Engineer: The target is ribose 5-phosphate isomerase from Clostridium: MEINSKYEKIIEFVCKYKNISQDELLKILKDRNCKYIFLLLLKKYKCVDLDVINSYFPDYSKKSLNYSLKKAKEKFFINKEFRDEYFEIEDDIKKSL

The starting binder is a nanobody: QVQLVESGGGLVQAGGSLRLSCAASGATSSLRIMTWFRQAPGKEREFVAAVALGMDITTYLPSVKGRFTISRDNAKNTVYLQMSSLKPEDTAVYYCGGEGRSGSGINESGYYWGQGTQVTVSS

Here is the predicted structure of the unmutated complex.
């Protein structure tokens, strides 16, 4: 499955960059910066899909997704350090594809 | 290095429309964000709209949201600002700015500017 393969790659590289073990997967959504990078990467690869997200992160709501995407976008445009971190991870994902 | 060239400015009646273009040339693959700013006489330079290259995300100055649309033609390395329902208070020199990737051999600010294009909205 191509979309699930993209999710697995994105999760893998976010975890690697943030020093999160795969047993601690829920930390992606609990750390604000990590969550925002994850969601922006999903948007980049056209993978924002609540049903698929809930297959990896049970109980994630549509309201929380929409709010977090809005905040991630705002931070991306305001904060250069956050943008640099995003692109560093995105570059590594692109090279692995 | 990246060069940015704006075009499409001019004189238009209130309620009218204009489309500004910002053509990028040179090492354009390093560009991450393209932004439109404007500066009216006696005022500070003001953010208008931005687009993240490679993603379909945009942001707008609240006073232009719904009237202005920023877009990109990836094949032409060109960013547009479609302006509609123009008002006299939109009169300004409009500048295109581009943020490059850190460490990609760009200037001190990591930022490139065009020379600007005049938009004048008559009442």
């Amino acid at each position: 499955m191509e979309i699930n393969s993209k999710y697995e790659k994105i999760i893998e590289f976010v975890c690697k960059y943030k020093n999160i073990s795969q047993d601690e997967l829920l930390k992606i959504l609990k750390d604000r910066n990590c969550k925002y990078i994850f969601l922006l990467l999903l948007k980049k690869y056209k993978c924002v899909d609540l049903d698929v997200i809930n297959s990896y992160f049970p109980d994630y709501s549509k309201k929380s997704l929409n709010y977090s995407l809005k905040k991630a976008k705002e931070k991306f445009f305001i904060n250069k350090e956050f943008r640099d971190e995003y692109f560093e991870i995105e570059d590594d994902i692109k090279k692995s594809l | 290095q990246v060069q940015l060239v704006e075009s499409g400015g001019g004189l238009v009646q209130a309620g009218g429309s204009l489309r500004l273009s910002c053509a990028a040339s040179g090492a354009t693959s390093s560009l991450r964000i393209m932004t439109w700013f404007r500066q009216a006489p006696g005022k500070e330079r003001e953010f208008v709209a931005a687009v993240a290259l490679g993603m379909d995300i945009t942001t707008y100055l609240p006073s232009v949201k719904g009237r202005f649309t920023i877009s990109r033609d990836n094949a032409k390395n060109t960013v547009y600002l479609q302006m509609s329902s123009l008002k006299p208070e939109d009169t300004a020199v409009y500048y295109c700015g581009g943020e490059g990737r850190s460490g990609s051999g760009i200037n001190e600010s990591g930022y490139y500017w065009g020379q600007g294009t005049q938009v004048t909205v008559s009442s």

Where do they meet?

Analyst: All structures and outcomes here are computed predictions, not assay results. Numbering is sequential along each chain. The target's site is largely helical, with aromatic F76, F77, Y86 and F87 among charged residues. The binder's CDR1 contributes R32 and I33, CDR2 lies against the target's F76, F77 and nearby lysines, and CDR3 forms salt bridges with target R83 and D91.

Engineer: Binder A50 rests on target F77, while binder D56 grazes target K43. Estimate whether A50Y/D56W improves, impairs or maintains binding.

Analyst: It likely impairs it. Binder Y50 and F47 touch target F77, but binder I33, A52 and I57 lose that ring. The tyrosine may crowd them out, though the tryptophan could also contribute.

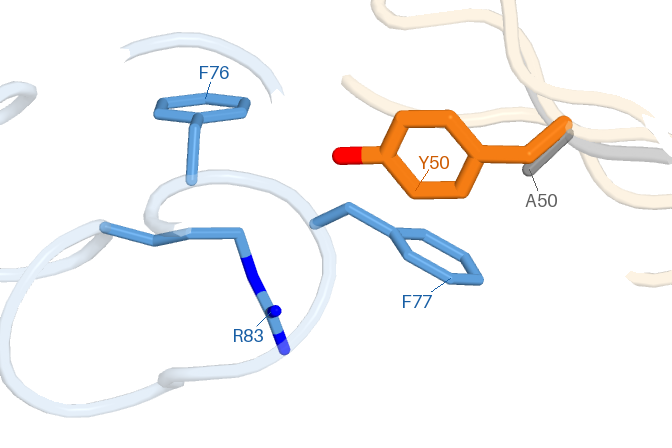
A50Y beside target F76, F77 and R83, with the old side chain gray, the new one orange and target residues blue. Dashes in these pictures mark polar contacts in a single prediction; the text goes by what most predictions agree on, which may be fewer bonds.

Engineer: Binder I33, I57 and T59 all meet target F77. I33 also touches the target's F76 and R83, and I57 its K43 and K73. Would I33Q/I57D/T59L lose grip?

Analyst: Yes, its predicted grip loosens, and no reliable pose emerges. Polar and charged replacements for the isoleucines probably suit the aromatic patch poorly.

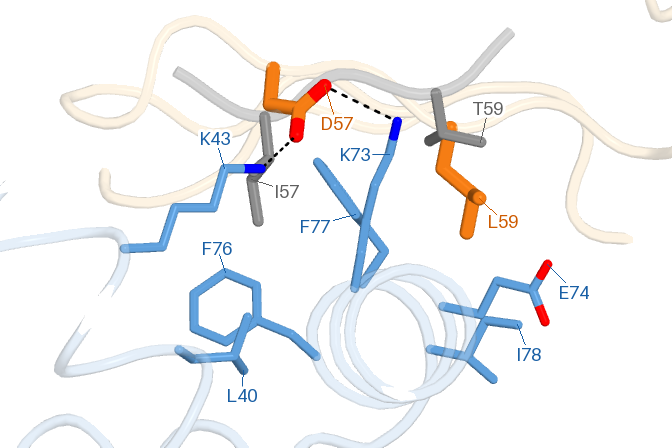
I57D and T59L near target K43, K73, F76 and F77.

Engineer: Binder M55 lies against target K44, F76 and Y86, while binder I106 and N107 make no lasting contact. Would binding be better or worse after M55I/I106S/N107G?

Analyst: Better, by prediction, so this candidate becomes the parent for further mutations. I55 keeps target K44 and Y86 and trades F76 for L40. Its branched, less flexible chain may fit more snugly. The CDR3 mutations still make no steady contact, but could matter indirectly.

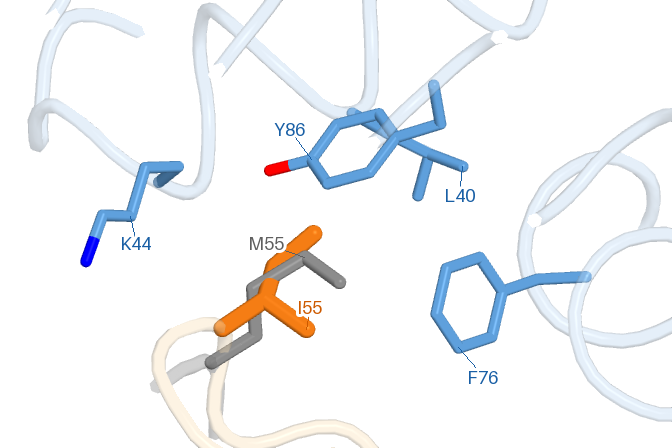
M55I among target L40, K44, F76 and Y86.

Engineer: Binder A50 and T59 touch target F77, and the binder's G54 backbone hydrogen-bonds to target K44. What is your estimate for A50E/G54V/T59V?

Analyst: It likely impairs binding severely. There is no dependable pose to explain why, though a charge beside the phenylalanine or a branched residue at 54 could be costly.

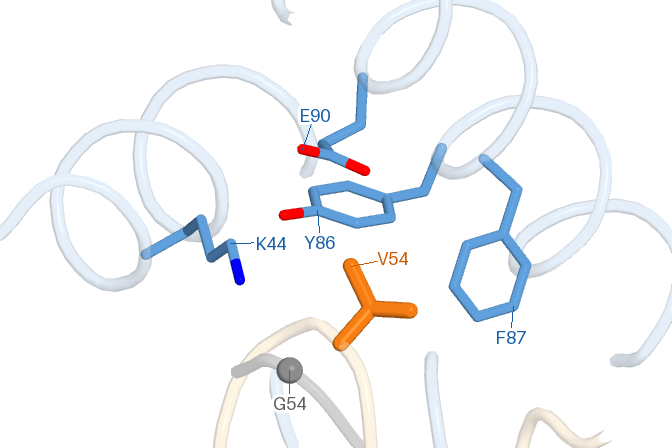
G54V near target K44, Y86, F87 and E90.

Engineer: Would I33S/G54V/D56V lose grip? In order, the old residues pack against target F76, F77 and R83, bond to target K44, and brush target K43.

Analyst: Yes, the modelled grip loosens sharply, and the pose is uncertain. Serine offers little hydrophobic surface. Valine at 54 is again a suspect, but has no separate test.

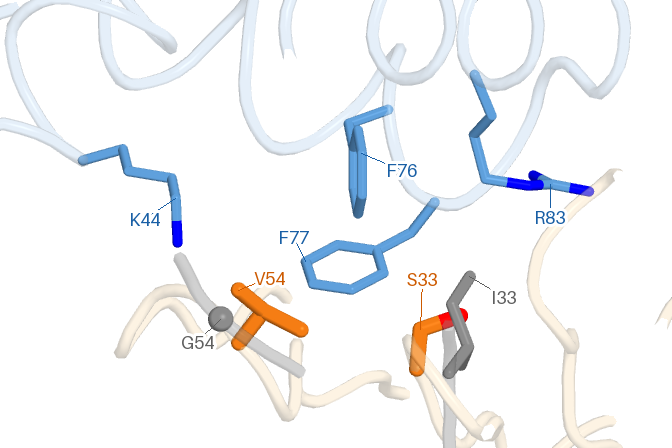
I33S and G54V with target K44, F76, F77 and R83.

Engineer: Binder I55 nestles against target L40, K44 and Y86, and binder G100 has no stable contact. Better or worse after I55D/G100N?

Analyst: Much worse, the predictions say, with no trustworthy placement. Despite the nearby lysine, aspartate probably pays heavily for shedding water beside leucine and tyrosine. Replacing the glycine might also strain CDR3.

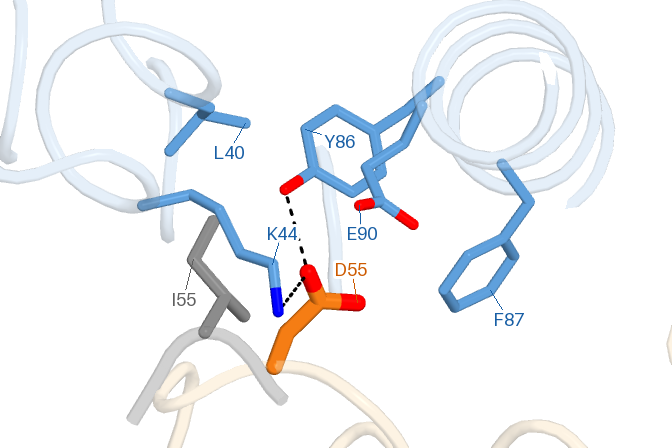
I55D beside target L40, K44 and Y86.

Engineer: In the parent, R32 lies on target F87 and pairs with target D84, near the target's positive K80 and R83. Binder A50 touches target F77. Estimate the effect of R32Y/A50V.

Analyst: It likely impairs binding greatly. Both new residues keep their aromatic partners, but the salt bridge goes. Binder I33 loses target F77, and binder I55 swaps target L40 for F76. The lost charge pair and disturbed packing may outweigh any relief from repulsion.

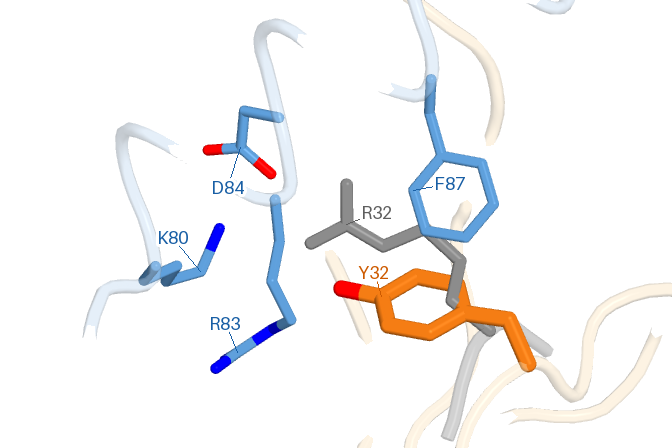
R32Y with target K80, R83, D84 and F87.

Engineer: Binder I33 contacts target F76, F77 and R83, while binder V51 and L53 skim target F77 and F87, respectively. Would I33F/V51L/L53F loosen the hold?

Analyst: Yes, a large loss is expected. F33 retains only target R83, and the other two positions stay marginal. This suggests that a ring at 33 is too bulky to settle against the phenylalanines.

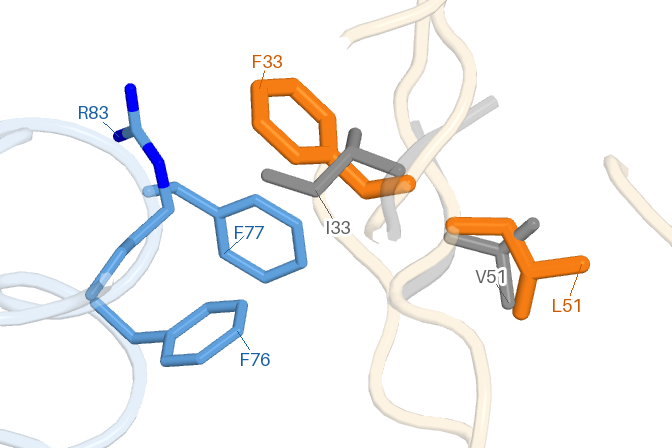
I33F and V51L near target F76, F77 and R83.

Engineer: Binder G54 bonds to target K44 through its backbone. Would G54S alone bind better or worse?

Analyst: Better, as computed, and it becomes the parent. Serine keeps that bond and adds a hydrogen bond to target E90, the likeliest source of the gain. Elsewhere, binder R32 switches from target D84 to D91 and moves away from target R83. Binder I33 loses target F77, and binder E99 nears the target's like-charged D84.

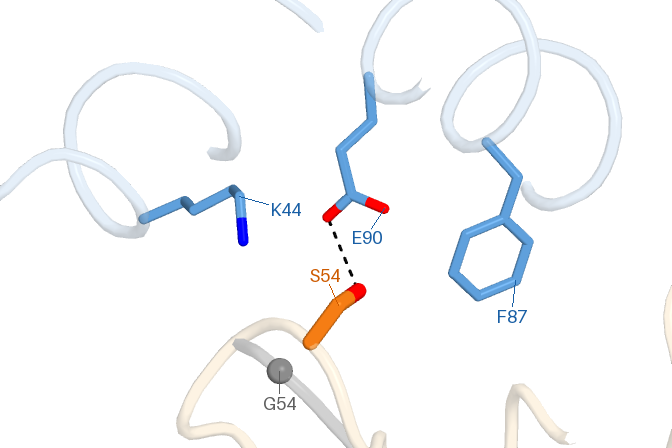
G54S beside target K44, F87 and E90.

Engineer: Binder I57 now spans target K43, K73, F76 and F77. Does I57G improve, impair or maintain binding?

Analyst: It likely impairs it badly. Glycine only brushes target K73 and F77, and the binder shifts, separating its S54 from target E90 and its I55 from target K44. As a lone mutation, this points to I57 as a hydrophobic anchor that also positions its neighbours.

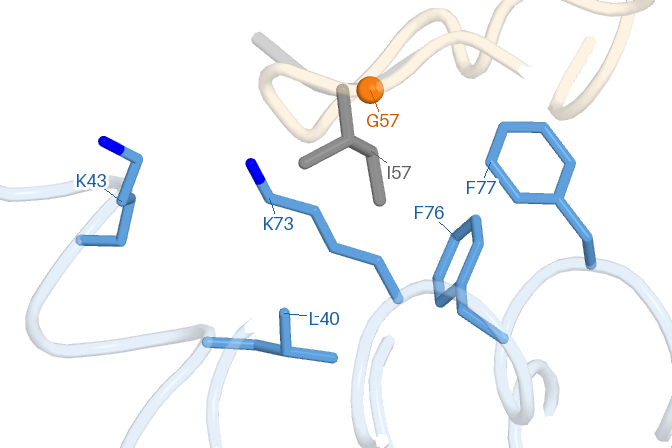
I57G among target K43, K73, F76 and F77.

Engineer: Binder S54 bonds to target K44 and E90, binder T58 grazes target K73 and F77, and binder S104 has no steady partner. Would S54Q/T58P/S104I lose grip?

Analyst: Yes, the predicted grip is far weaker, and no convincing pose remains. Glutamine may be too long for serine's place, or proline may distort CDR2.

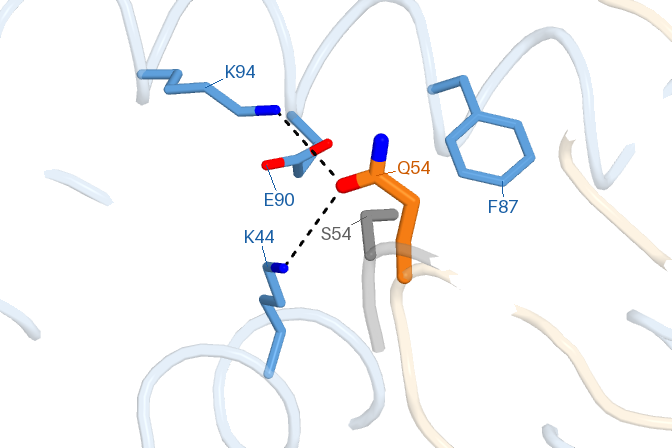
S54Q near target K44, F87, E90 and K94.

Engineer: Binder V51 and D56 lightly touch target F77 and K43, respectively. Binder E99 forms a salt bridge with target R83, close to target D84. Better or worse after V51W/D56E/E99W?

Analyst: Far worse, in the model. W99 lies on target F87 but cannot form the bridge, W51 finds no steady contact, and E56 merely skims target K43 and K46. Binder S54 and I55 also lose target K44, so several losses probably add up.

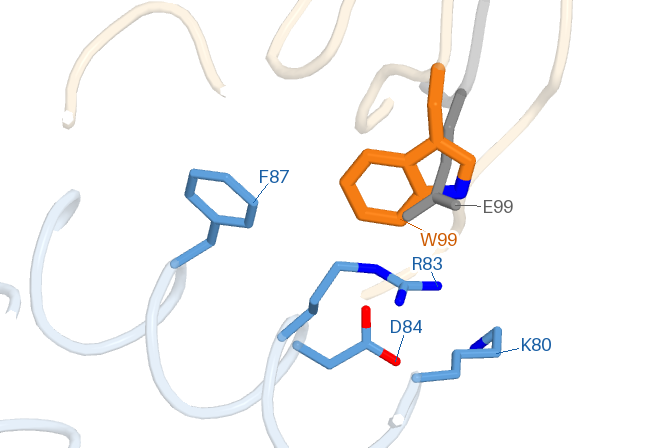
E99W with target K80, R83, D84 and F87.

Engineer: Estimate the effect of I33V/I55V/I57F. In the parent, I33 touches target F76 and R83; I55 touches target L40, K44 and Y86; and I57 touches target K43, K73, F76 and F77.

Analyst: It likely impairs binding heavily. V33 meets target F76 and F87, and F57 adds target L40, but V55 keeps only target K44. Valine may be too short at 55, or phenylalanine too large at 57; the effects cannot be separated here.

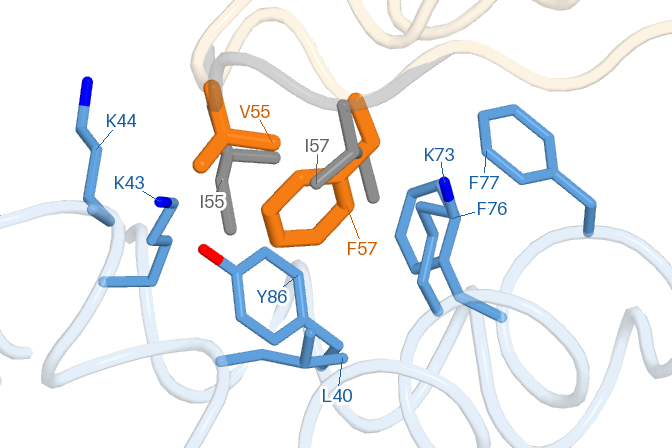
I57F and I55V among target L40, K44, F76, F77 and Y86.

Engineer: Binder T59 rests on target F77, and binder S102 hydrogen-bonds to target K80 and D84. Would T59S/S102G lose grip?

Analyst: No, its expected grip stays about the same, and the parent is kept. S59 still meets target F77, while G102 loses its bonds. Those may be worth little because water can replace them.

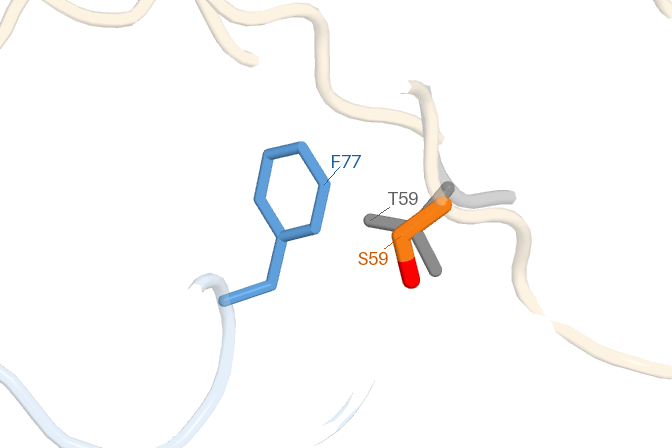
T59S beside target F77.

Engineer: Binder I55 sits against target L40, K44 and Y86, and binder T58 just reaches target K73 and F77. Better or worse after I55F/T58P?

Analyst: Much worse, by prediction. F55 adds target K43 and F76, but P58 makes no stable contact. Binder S54 loses its backbone bond to target K44, and binder I57 loses target F76. The ring, the proline or both may deform the loop, so touching more residues need not help.

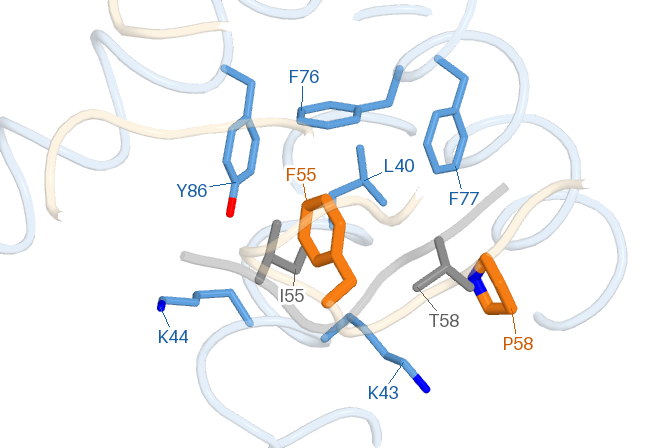
I55F and T58P with target K43, K44, F76 and F77.

Engineer: Binder V51 grazes target F77, binder I55 contacts target L40, K44 and Y86, and binder E99 pairs with target R83. What is your estimate for V51D/I55W/E99Q?

Analyst: It likely impairs binding greatly, and without a credible pose the cause is open. Tryptophan may overfill 55, glutamine cannot form a salt bridge, and aspartate at the usually buried 51 could unsettle the nanobody itself.

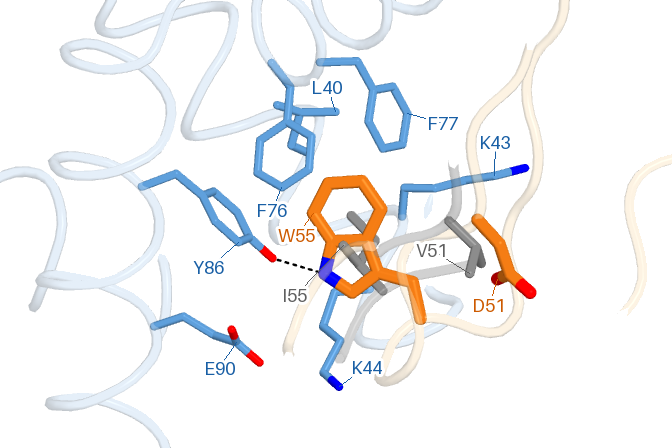
I55W and V51D near target L40, K44, F77 and Y86.

Engineer: Binder R101 now makes only glancing contact with target D91. Would R101Y lose grip?

Analyst: No, the computed grip is similar, so the parent stays. Tyrosine lies against target D84, F87 and E88, and binder E99 adds packing against target R83. The contacts don't explain why this brings no gain.

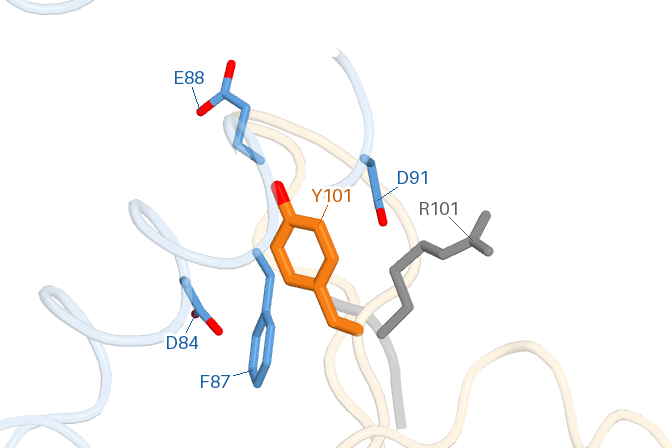
R101Y with target D84, F87, E88 and D91.

Engineer: Binder I33 touches target F76 and R83, and binder A52 touches target F76. Better or worse after I33V/A52P?

Analyst: Better, the predictions say, and both mutations are kept. V33 contacts target F76 and F87, while P52 covers target F76 and F77. Proline may add nonpolar surface and stiffen CDR2, but neither mutation is tested alone. I33V also appears in the much poorer I33V/I55V/I57F, which suggests the trouble there lies at 55 or 57.

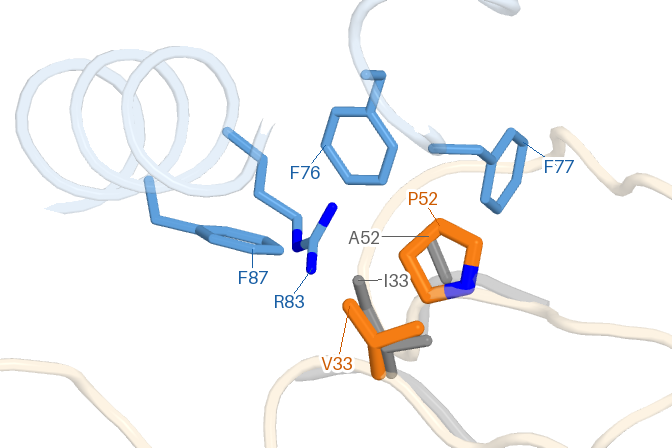
I33V and A52P beside target F76, F77, R83 and F87.

Engineer: Which candidate is best overall?

Analyst: The one carrying I33V/A52P/G54S/M55I/I106S/N107G. It has a confidently modelled interface and is predicted to bind far better than the starting nanobody: QVQLVESGGGLVQAGGSLRLSCAASGATSSLRVMTWFRQAPGKEREFVAAVPLSIDITTYLPSVKGRFTISRDNAKNTVYLQMSSLKPEDTAVYYCGGEGRSGSGSGESGYYWGQGTQVTVSS

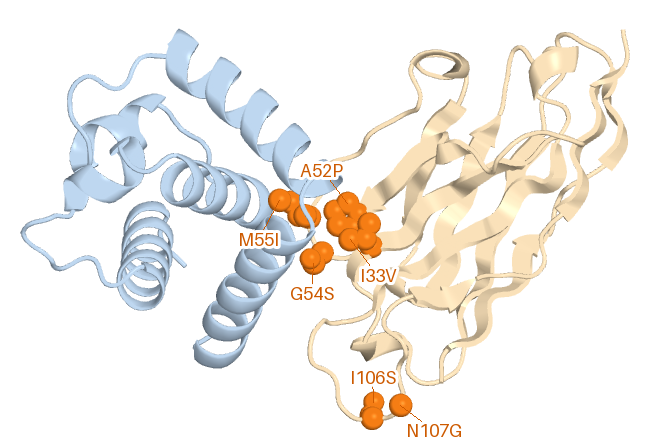
The whole final complex, with the target pale blue, the binder pale orange and side chains that differ from the start as orange spheres.

Engineer: What does this target want from a binder?

Analyst: The predictions favor compact hydrophobic side chains against its aromatic patch. Binder I57 and P52 cover target F76 and F77, binder V33 meets target F76 and F87, and binder I55 fits against target L40, K44 and Y86. Small residues at binder 50 and 59 complete the packing on target F77.

Around that core, they favor serine at binder 54 for target K44 and E90, arginine at binder 32 for target F87 and D91, and glutamate at binder 99 for target R83. Binder 101 and 102 appear more tolerant.

They argue most directly against removing the side chain at binder 57. Less certainly, since these mutations come in combinations, they disfavor acids at binder 50, 55 or 57, polar residues at 33, large rings in the core, valine or glutamine at 54, proline at 58, and giving up the charges at 32 and 99.